# Mutational analysis of an antibody Fv against a NIPSNAP protein

The antibody Fv examined here covers two helices, a strand and the adjoining loops of a NIPSNAP protein from Pseudomonadota. On this surface, small alanine side chains lie among larger hydrophobic, polar and charged ones. All structures and changes in binding described below are computational predictions rather than experimental observations.

Target sequence: MSNSLWIHYARPRPHWYRLSETERREKQARWDQLAKQAIQAGAARIGVYHIRGQHDFQTVELWHFPDAEAAFAHWANLTAAAYNEWFAFSNNIGLPLENSAYEHAGS

Starting Fv: VH: EVKLDETGGGLVQPGRPMKLSCVASGFTFSDYIMNWVRQSPEKGLEWVAQIYRELNGYETYYSDSVKGRFTISRDDSKSSVYLQMNNLRVEDMGIYYCTGKKGAFDYWGQGTSVTVSS VL: DVVMTQTPLSLPVSLGDQASISCRSSQSLSGPLGPYLFRWYLQKPGQSPKVLIYKVSDRYSGVPDRFSGSGSGTDFTLKISRVEAEDLGVYFCSQSFVSTWTFGGGTKLEIK

Co-folded model of the target and the binder:
């Protein structure tokens, strides 16, 4: 079974900081529940990091998913829970390379 | 090769404690969510407890039938997961399996037998 | 509170027969990650359960293609196109949820 890589870059939008602590905790709890659901479905969160060397995002999360479909499903769940209203983000989905394609590196 | 080896079962009187251990090998233990699942002729397979990875703060969950009496824990340096069972009841008897999950990977041990009898 | 109901409880067959096992959940698998939460297991006599099918229909490594899984929502089916002796044992379905994991009562596949 191959794993797909999910790279999730994020930065809070300015209006995130205007919420009360209680409001932030409630929204984060919903997204944490979605993260746990993804893990139950076969995802693995490798780590969460502060980013250095660029300006666009504050954090990056690295995940493995059982396949690309599962990664897209988690992305859709976050969007349905209004994550994009409060966080600017960018996602990349990495797919495994075959060894012979990797060895040739030309295409 | 993957191996999960449960130990610590046996005969225990109602109301007494017992501790189960499970030692893993053949995979990166710290990447796996670990569970205890028990089996009896009357109730079949019944999930007991779950413990998440270090990255998830080792968060734990319990079935309602054992909450407050059982404690799951893990020691990643020993590739081990534990189940401390307090105040055992007759309905707790059965075969206890240690299981590990990571994505599609789903490993089960051979089980250890727990008999609760006065 | 999720209940998984398997039918039949016992399924006597002759070698070479087709077999069909049903699993019904009291709570629907909803959302795009739902199928990833459903699995079938086979427990042979004297052994622990081993995963047979994950993601509703995906065969685990080493599982012959005579096994097929299907279903959605609350209704799931496992079929064996031609039963062989090594297929005998007890089949369980399961659903994983945040903070809980639920199994069906089992279906014993046996020679009549």
């Amino acid at each position: 079974m191959s794993n797909s890589l999910w790279i999730h870059y994020a930065r809070p939008r300015p209006h995130w900081y205007r919420l009360s602590e209680t409001e932030r905790r409630e929204k984060q709890a919903r997204w944490d529940q979605l993260a746990k659901q993804a893990i139950q479905a076969g995802a693995a969160r490798i780590g969460v990091y502060h980013i250095r060397g660029q300006h666009d995002f504050q954090t990056v999360e690295l995940w493995h998913f059982p396949d690309a479909e599962a990664a897209f499903a988690h992305w859709a769940n976050l969007t349905a829970a209004a994550y994009n209203e409060w966080f600017a983000f960018s996602n990349n989905i990495g797919l495994p390379l075959e060894n012979s394609a990797y060895e040739h590196a030309g295409s | 090769e993957v191996k999960l080896d449960e130990t610590g079962g046996g005969l225990v009187q109602p109301g007494r404690p017992m501790k189960l251990s499970c030692v893993a090998s053949g995979f990166t233990f710290s990447d796996y969510i670990m569970n205890w699942v028990r089996q009896s002729p009357e109730k079949g397979l019944e999930w007991v407890a779950q413990i998440y990875r270090e990255l998830n703060g080792y968060e734990t969950y319990y079935s309602d039938s054992v909450k407050g009496r059982f404690t799951i824990s893990r020691d990643d340096s020993k590739s081990s997961v534990y189940l401390q069972m307090n105040n055992l009841r007759v309905e707790d008897m059965g075969i206890y399996y240690c299981t590990g999950k990571k994505g599609a990977f789903d490993y089960w041990g051979q089980g250890t037998s727990v008999t609760v009898s006065s | 509170d999720v209940v998984m109901t398997q039918t039949p409880l016992s399924l006597p067959v002759s070698l070479g027969d087709q077999a069909s096992i049903s699993c019904r959940s009291s709570q629907s698998l909803s959302g795009p990650l739902g199928p990833y939460l459903f699995r079938w297991y086979l427990q042979k006599p004297g052994q622990s359960p081993k995963v047979l099918i994950y993601k509703v229909s995906d065969r685990y490594s080493g599982v012959p293609d005579r096994f097929s899984g299907s279903g959605s929502g609350t209704d799931f089916t496992l079929k064996i196109s031609r039963v062989e002796a090594e297929d005998l044992g007890v089949y369980f379905c399961s659903q994983s949820f945040v903070s809980t994991w639920t199994f069906g009562g089992g279906t014993k596949l046996e020679i009549k």

Residues are numbered sequentially along each chain, not by an antibody scheme. Each mutant is made from, and compared with, the template, meaning the best design at that point.

(1) Mutating heavy-chain Lys102 to Arg leaves predicted binding unchanged. This CDR-H3 lysine has no stable partner, and arginine only grazes target Asn3, so the exchange of positive side chains probably matters little. Elsewhere, new packing against target Lys36 and Gln37 accompanies loss of the salt bridge between heavy-chain Glu59 and target Lys36. The template is retained.

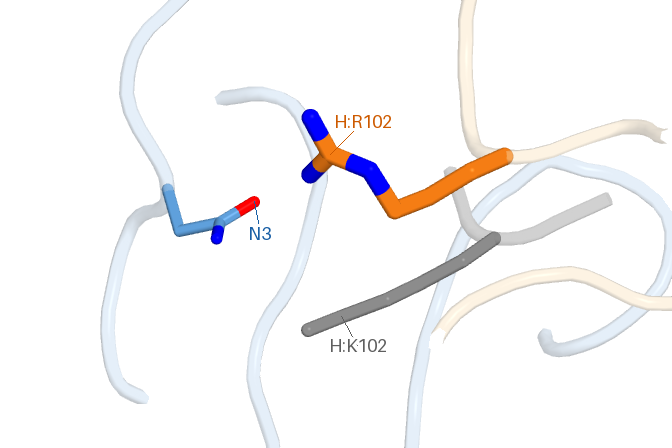
Heavy-chain Lys102 to Arg is shown near target Asn3, with the old side chain gray, the new one orange and the target residue blue. In every panel, a dashed line is a polar contact in that particular model; some don't hold up in repeat predictions, and the text doesn't count them.

(2) The mutant combining heavy-chain Ile33 to His and Tyr52 to Asn ranks lower and is set aside. In the template, Ile33 of CDR-H1 and Tyr52 of CDR-H2 both rest against target Ile39, and the tyrosine hydrogen-bonds to target Gln40. More polar replacements plausibly cover the isoleucine less well, but the mutant cannot be placed reliably on the target.

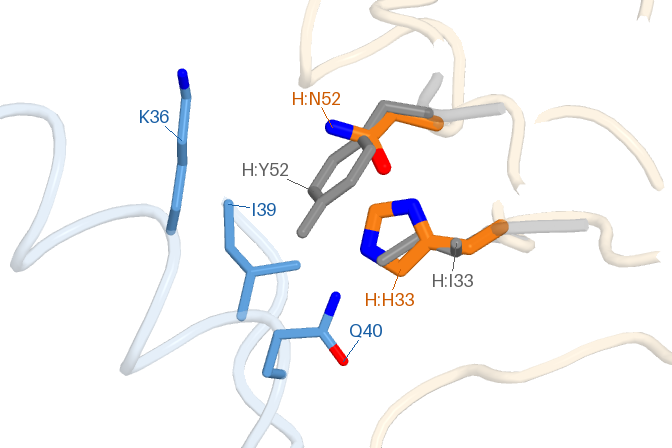
Heavy-chain Ile33 to His and Tyr52 to Asn are overlaid on the template pose beside target Lys36, Ile39 and Gln40.

(3) With heavy-chain Ile33 to Trp and light-chain Leu37 to Lys, predicted affinity is much lower, and neither is kept. The isoleucine originally meets target Ile39, while the CDR-L1 leucine lies against target Gln40 and Ala41. A bulky indole or a partly buried charge could disturb this fit, although the mutant's binding geometry is too uncertain to say.

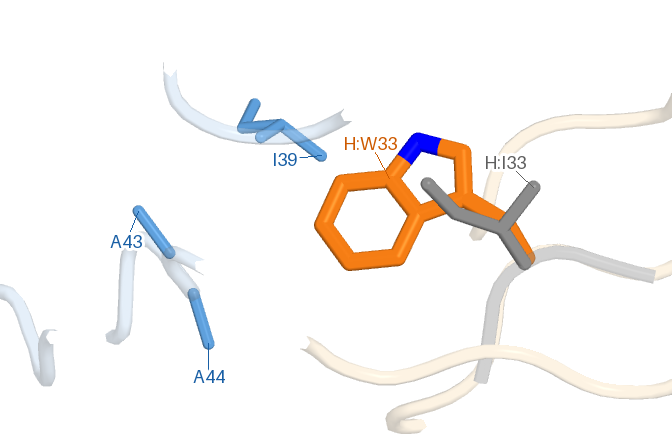
Heavy-chain Ile33 to Trp is overlaid on the template pose near target Ile39, Ala43 and Ala44.

(4) Heavy-chain Glu54 to Asp, paired with light-chain Val98 to Asn, ranks about level with the template, which stands. Neither acidic residue in CDR-H2 steadily engages the target. In CDR-L3, valine's packing against target Lys36 and Gln37 gives way to a hydrogen bond from asparagine to target Gln33, apparently an even trade.

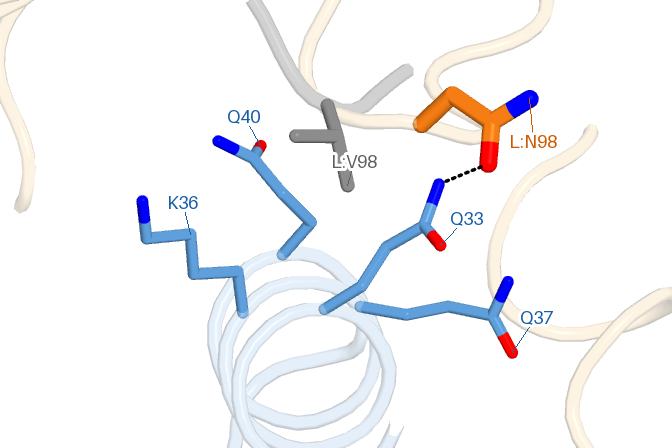
Light-chain Val98 to Asn is shown with target Gln33, Lys36, Gln37 and Gln40.

(5) When heavy-chain Asn56 to Asp accompanies light-chain Val98 to Asn, predicted binding is improved, and this mutant becomes the template. The direct contacts explain little. Heavy-chain Asn56 brushes target Ile39 and Arg45, the aspartate only Ile39, and light-chain Asn98 replaces valine's packing with slight contact at target Gln33 and Gln37. Light-chain Leu33 and Phe97 do gain packing against target Gln37. A negative charge near target Arg45 may help, but the aspartate is not tested alone.

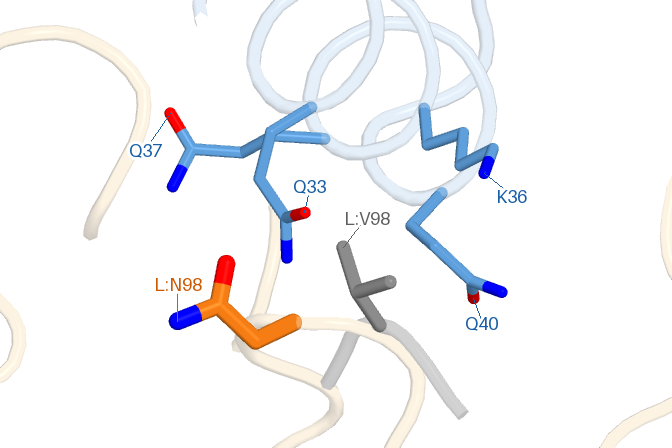
Light-chain Val98 to Asn appears beside target Gln33, Lys36, Gln37 and Gln40.

(6) Changing heavy-chain Leu55 to Ile gives higher predicted affinity and is carried forward. In the template, this CDR-H2 leucine scarcely reaches target Arg45 and Ile46, whereas isoleucine lies along the strand from Arg45 to Gly47. Branching closer to the backbone seems to suit this surface. Heavy-chain Asp56 also gains a salt bridge with target Arg45, and heavy-chain Tyr61 settles against target Lys36.

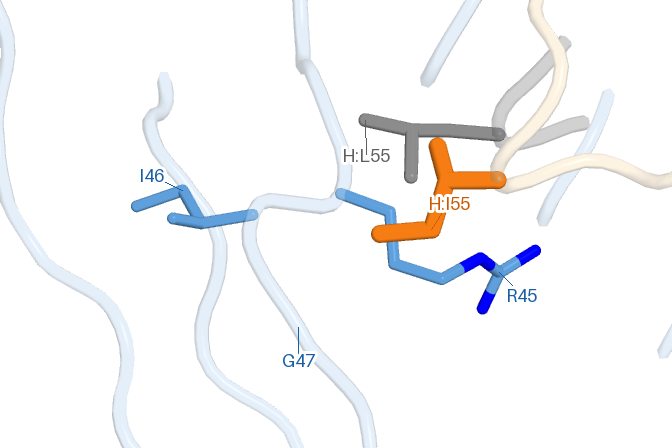
Heavy-chain Leu55 to Ile is shown with target Arg45, Ile46 and Gly47.

(7) The mutant bearing light-chain Pro32 to Thr and Gly34 to Ala is superior by the score and takes over as template. Threonine keeps proline's contact with target Ala73 but not Asn77, and neither glycine nor alanine steadily touches the target. Light-chain Asn98 gains a hydrogen bond to target Gln37, while light-chain Leu33 loses packing there, as does heavy-chain Phe105 at target Met1. Both mutations alter backbone flexibility, so the benefit may lie in the shape of CDR-L1.

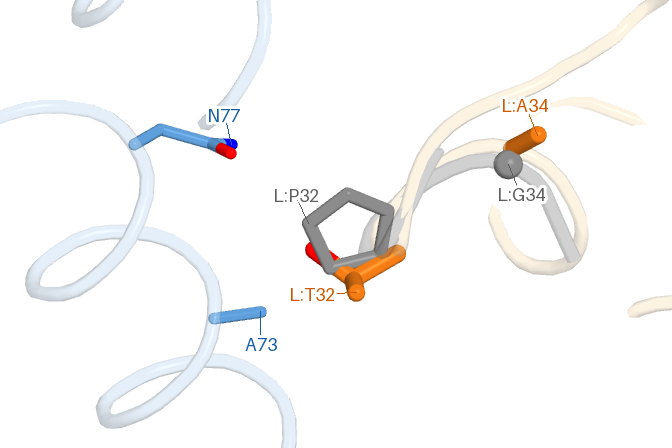
Light-chain Pro32 to Thr and Gly34 to Ala appear with target Ala73 and Asn77.

(8) Heavy-chain Gly103 to Phe with light-chain Leu33 to Ile greatly reduces predicted binding, and the pair is dropped. The CDR-H3 glycine only skims target Gly42, while phenylalanine reaches target Met1 and Pro66. Isoleucine keeps leucine's contacts with target Ala41 and Ala73 and adds Gln37, but loses Ala38 and Ala70. Hydrogen bonds from heavy-chain Arg53 and light-chain Asn98 also disappear. Poorer coverage of the alanines, displacement by the new ring, or both could be responsible.

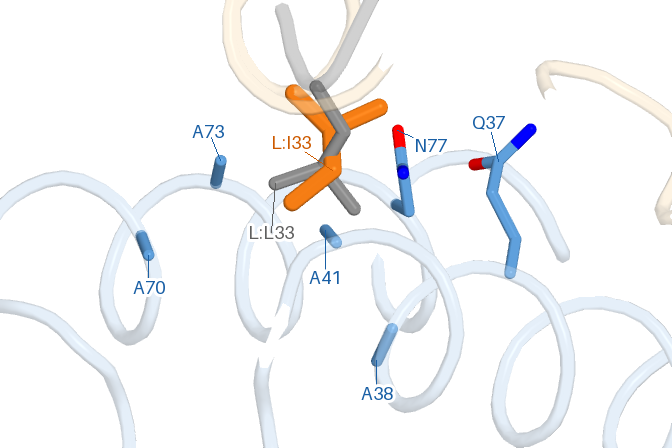
Light-chain Leu33 to Ile is shown among target Gln37, Ala38, Ala41, Ala70, Ala73 and Asn77.

(9) After heavy-chain Phe105 to Ile and light-chain Asn98 to Val, predicted binding is essentially unchanged, so the template stays. Neither residue at the CDR-H3 position holds a steady contact. Valine exchanges the hydrogen bond to target Gln37 for packing against Gln33, Lys36 and Gln37, again suggesting that this helix accepts either kind of partner.

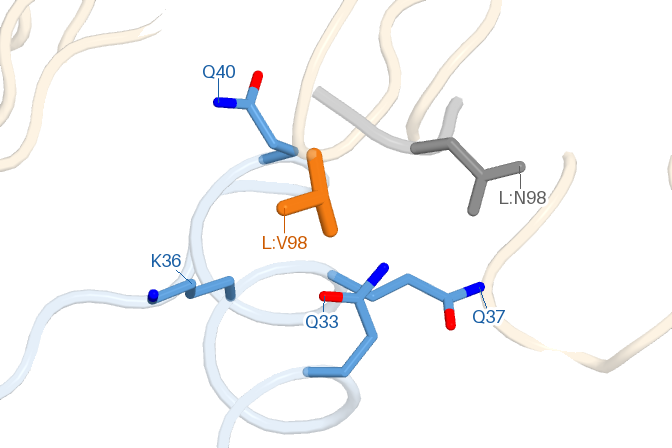
Light-chain Asn98 to Val is shown with target Gln33, Lys36, Gln37 and Gln40.

(10) Together, heavy-chain Gln50 to Asn and Ile55 to Tyr are inferior by the score and are not adopted. The shorter amide loses its hydrogen bond to target Gln40, presumably for lack of reach. Tyrosine shifts the strand contact toward target Ala44 and away from Gly47. Polar interactions from heavy-chain Tyr52, Arg53 and Asp56 are lost too, suggesting a wider disturbance of CDR-H2.

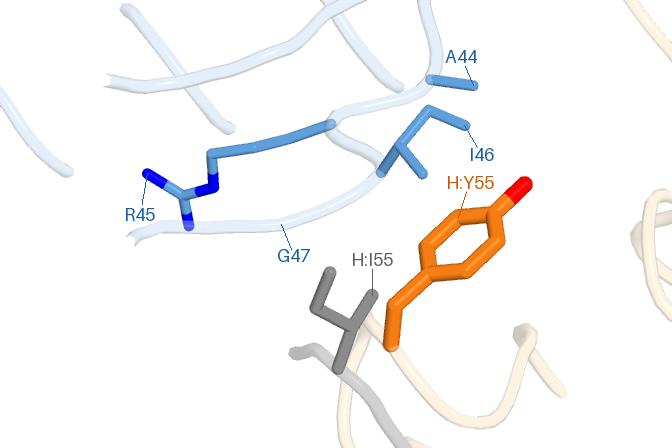
Heavy-chain Ile55 to Tyr appears beside target Ala44, Arg45, Ile46 and Gly47.

(11) Combining heavy-chain Asp56 to Glu with light-chain Tyr36 to Leu makes predicted affinity far lower, and the template is kept. There, the aspartate pairs with target Arg45, while the CDR-L1 tyrosine covers target Ala41, Pro66, Asp67 and Ala70 and hydrogen-bonds to Asp67. No dependable complex emerges for the mutant. Losing the ring and hydroxyl is a likely cause, though the longer acid may contribute.

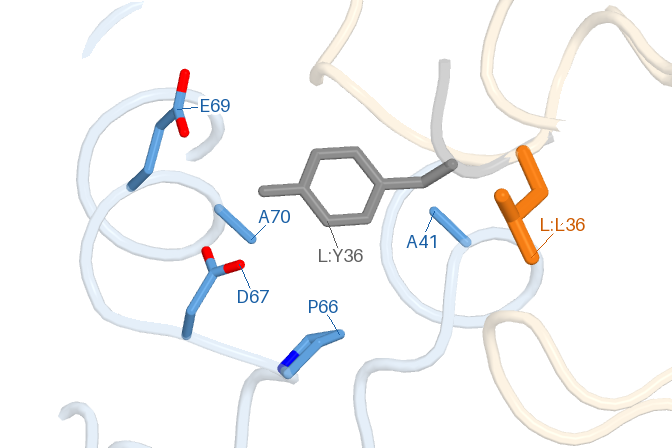
Light-chain Tyr36 to Leu is shown with target Ala41, Pro66, Asp67, Glu69 and Ala70.

(12) The single mutation of heavy-chain Arg53 to Pro ranks far lower and is discarded. Arginine hydrogen-bonds to the backbone of target Arg45, whereas proline makes no lasting contact. Proline cannot donate a hydrogen bond and may also distort CDR-H2. Heavy-chain Tyr61 and light-chain Asn98 lose their hydrogen bonds as well, although heavy-chain Ile33 regains contact with target Ile39.

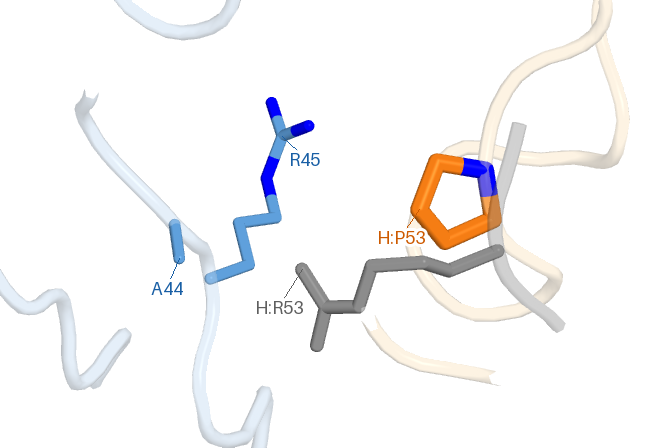
Heavy-chain Arg53 to Pro is shown near target Ala44 and Arg45.

(13) With light-chain Tyr36 to Asn, predicted binding is sharply reduced, so tyrosine remains. The mutant's position on the target is uncertain, but here the effect belongs to one mutation. A small amide probably cannot both span the target's Ala41, Pro66 and Ala70 and reach Asp67, as tyrosine does.

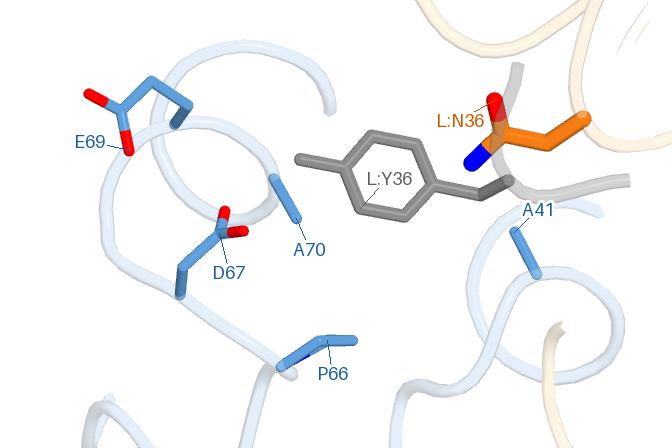
Light-chain Tyr36 to Asn appears with target Ala41, Pro66, Asp67, Glu69 and Ala70.

(14) Light-chain Thr32 to Val and Lys55 to His yield a mutant that is far inferior by the score and is not retained. Valine, similar in shape to threonine, preserves contact with target Ala73. In CDR-L2, the shorter and mostly neutral histidine loses lysine's salt bridge to target Asp67, and light-chain Tyr36 stops packing against that aspartate. The lost charge pair is the likelier cause, though it is not isolated.

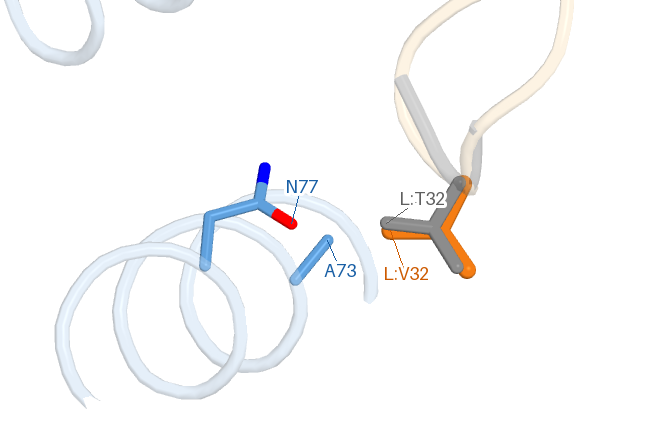
Light-chain Thr32 to Val is shown beside target Ala73 and Asn77.

(15) For heavy-chain Gly103 to Asp with light-chain Lys55 to Thr, predicted affinity is much lower, leaving the template in place. Aspartate adds only a glancing contact with target Asn3 to glycine's with Gly42. Threonine forfeits the salt bridge to target Asp67, and heavy-chain Asp56 loses its own to target Arg45. Weaker charge pairing would fit the result, but the added acid may carry a separate cost.

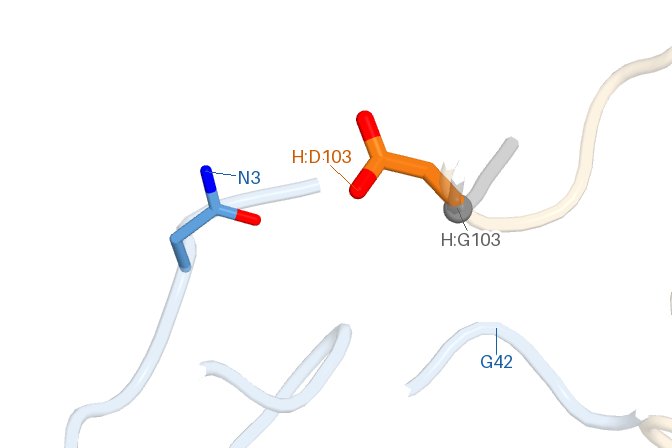
Heavy-chain Gly103 to Asp is shown with target Asn3 and Gly42.

(16) The mutant with light-chain Thr32 to Pro and Tyr36 to Pro ranks much lower and is rejected. It gives no trustworthy bound arrangement. Proline at light-chain position 32 meets target Ala73 in earlier templates, as threonine does, so suspicion falls mainly on removing the tyrosine from target Pro66 and Asp67 and constraining the loop there.

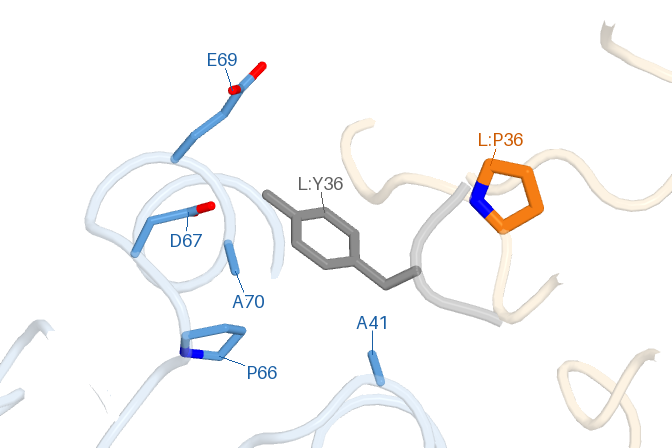
Light-chain Tyr36 to Pro is overlaid on the template pose near target Ala41, Pro66, Asp67, Glu69 and Ala70.

The best design overall is mutant 7, which carries heavy-chain Leu55 to Ile and Asn56 to Asp, with light-chain Pro32 to Thr, Gly34 to Ala and Val98 to Asn. It ranks far higher than the starting Fv, and its interface is predicted with moderate confidence.

Final Fv: VH: EVKLDETGGGLVQPGRPMKLSCVASGFTFSDYIMNWVRQSPEKGLEWVAQIYREIDGYETYYSDSVKGRFTISRDDSKSSVYLQMNNLRVEDMGIYYCTGKKGAFDYWGQGTSVTVSS VL: DVVMTQTPLSLPVSLGDQASISCRSSQSLSGTLAPYLFRWYLQKPGQSPKVLIYKVSDRYSGVPDRFSGSGSGTDFTLKISRVEAEDLGVYFCSQSFNSTWTFGGGTKLEIK

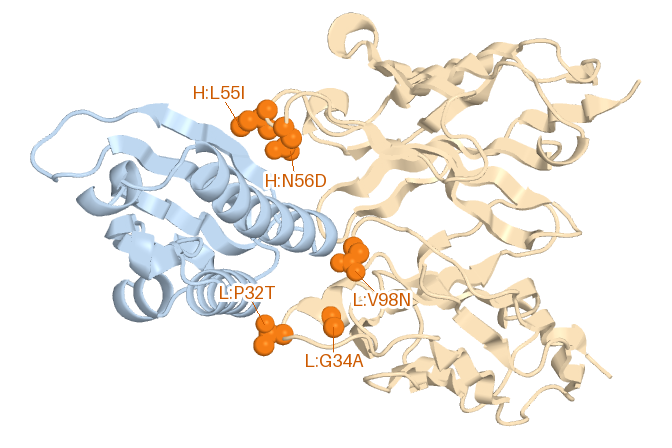
The final complex is shown with the target pale blue, the binder pale orange and the side chains that differ from the start as orange spheres.

Against this target, the predictions favor close packing supported by complementary charges. In the light chain, that means the ring and hydroxyl of Tyr36 beside target Pro66 and Asp67 and, judging from paired mutations, a positive Lys55 near Asp67 and aliphatic Leu33 and Leu37 over the target's helices. Light-chain Thr32 and Ala34 are favored as a pair, while position 98 appears to accept asparagine or valine. In the heavy chain, the target strand is best matched by branched Ile55, hydrogen-bonding Arg53 and probably acidic Asp56, with Gln50 and Tyr52 supplying hydrogen bonds to target Gln40. The predictions disfavor proline at heavy-chain position 53 and smaller, nonaromatic replacements for light-chain Tyr36. Less conclusively, they also disfavor neutralizing light-chain Lys55, shortening heavy-chain Gln50, or placing larger side chains at heavy-chain Ile33 and Gly103.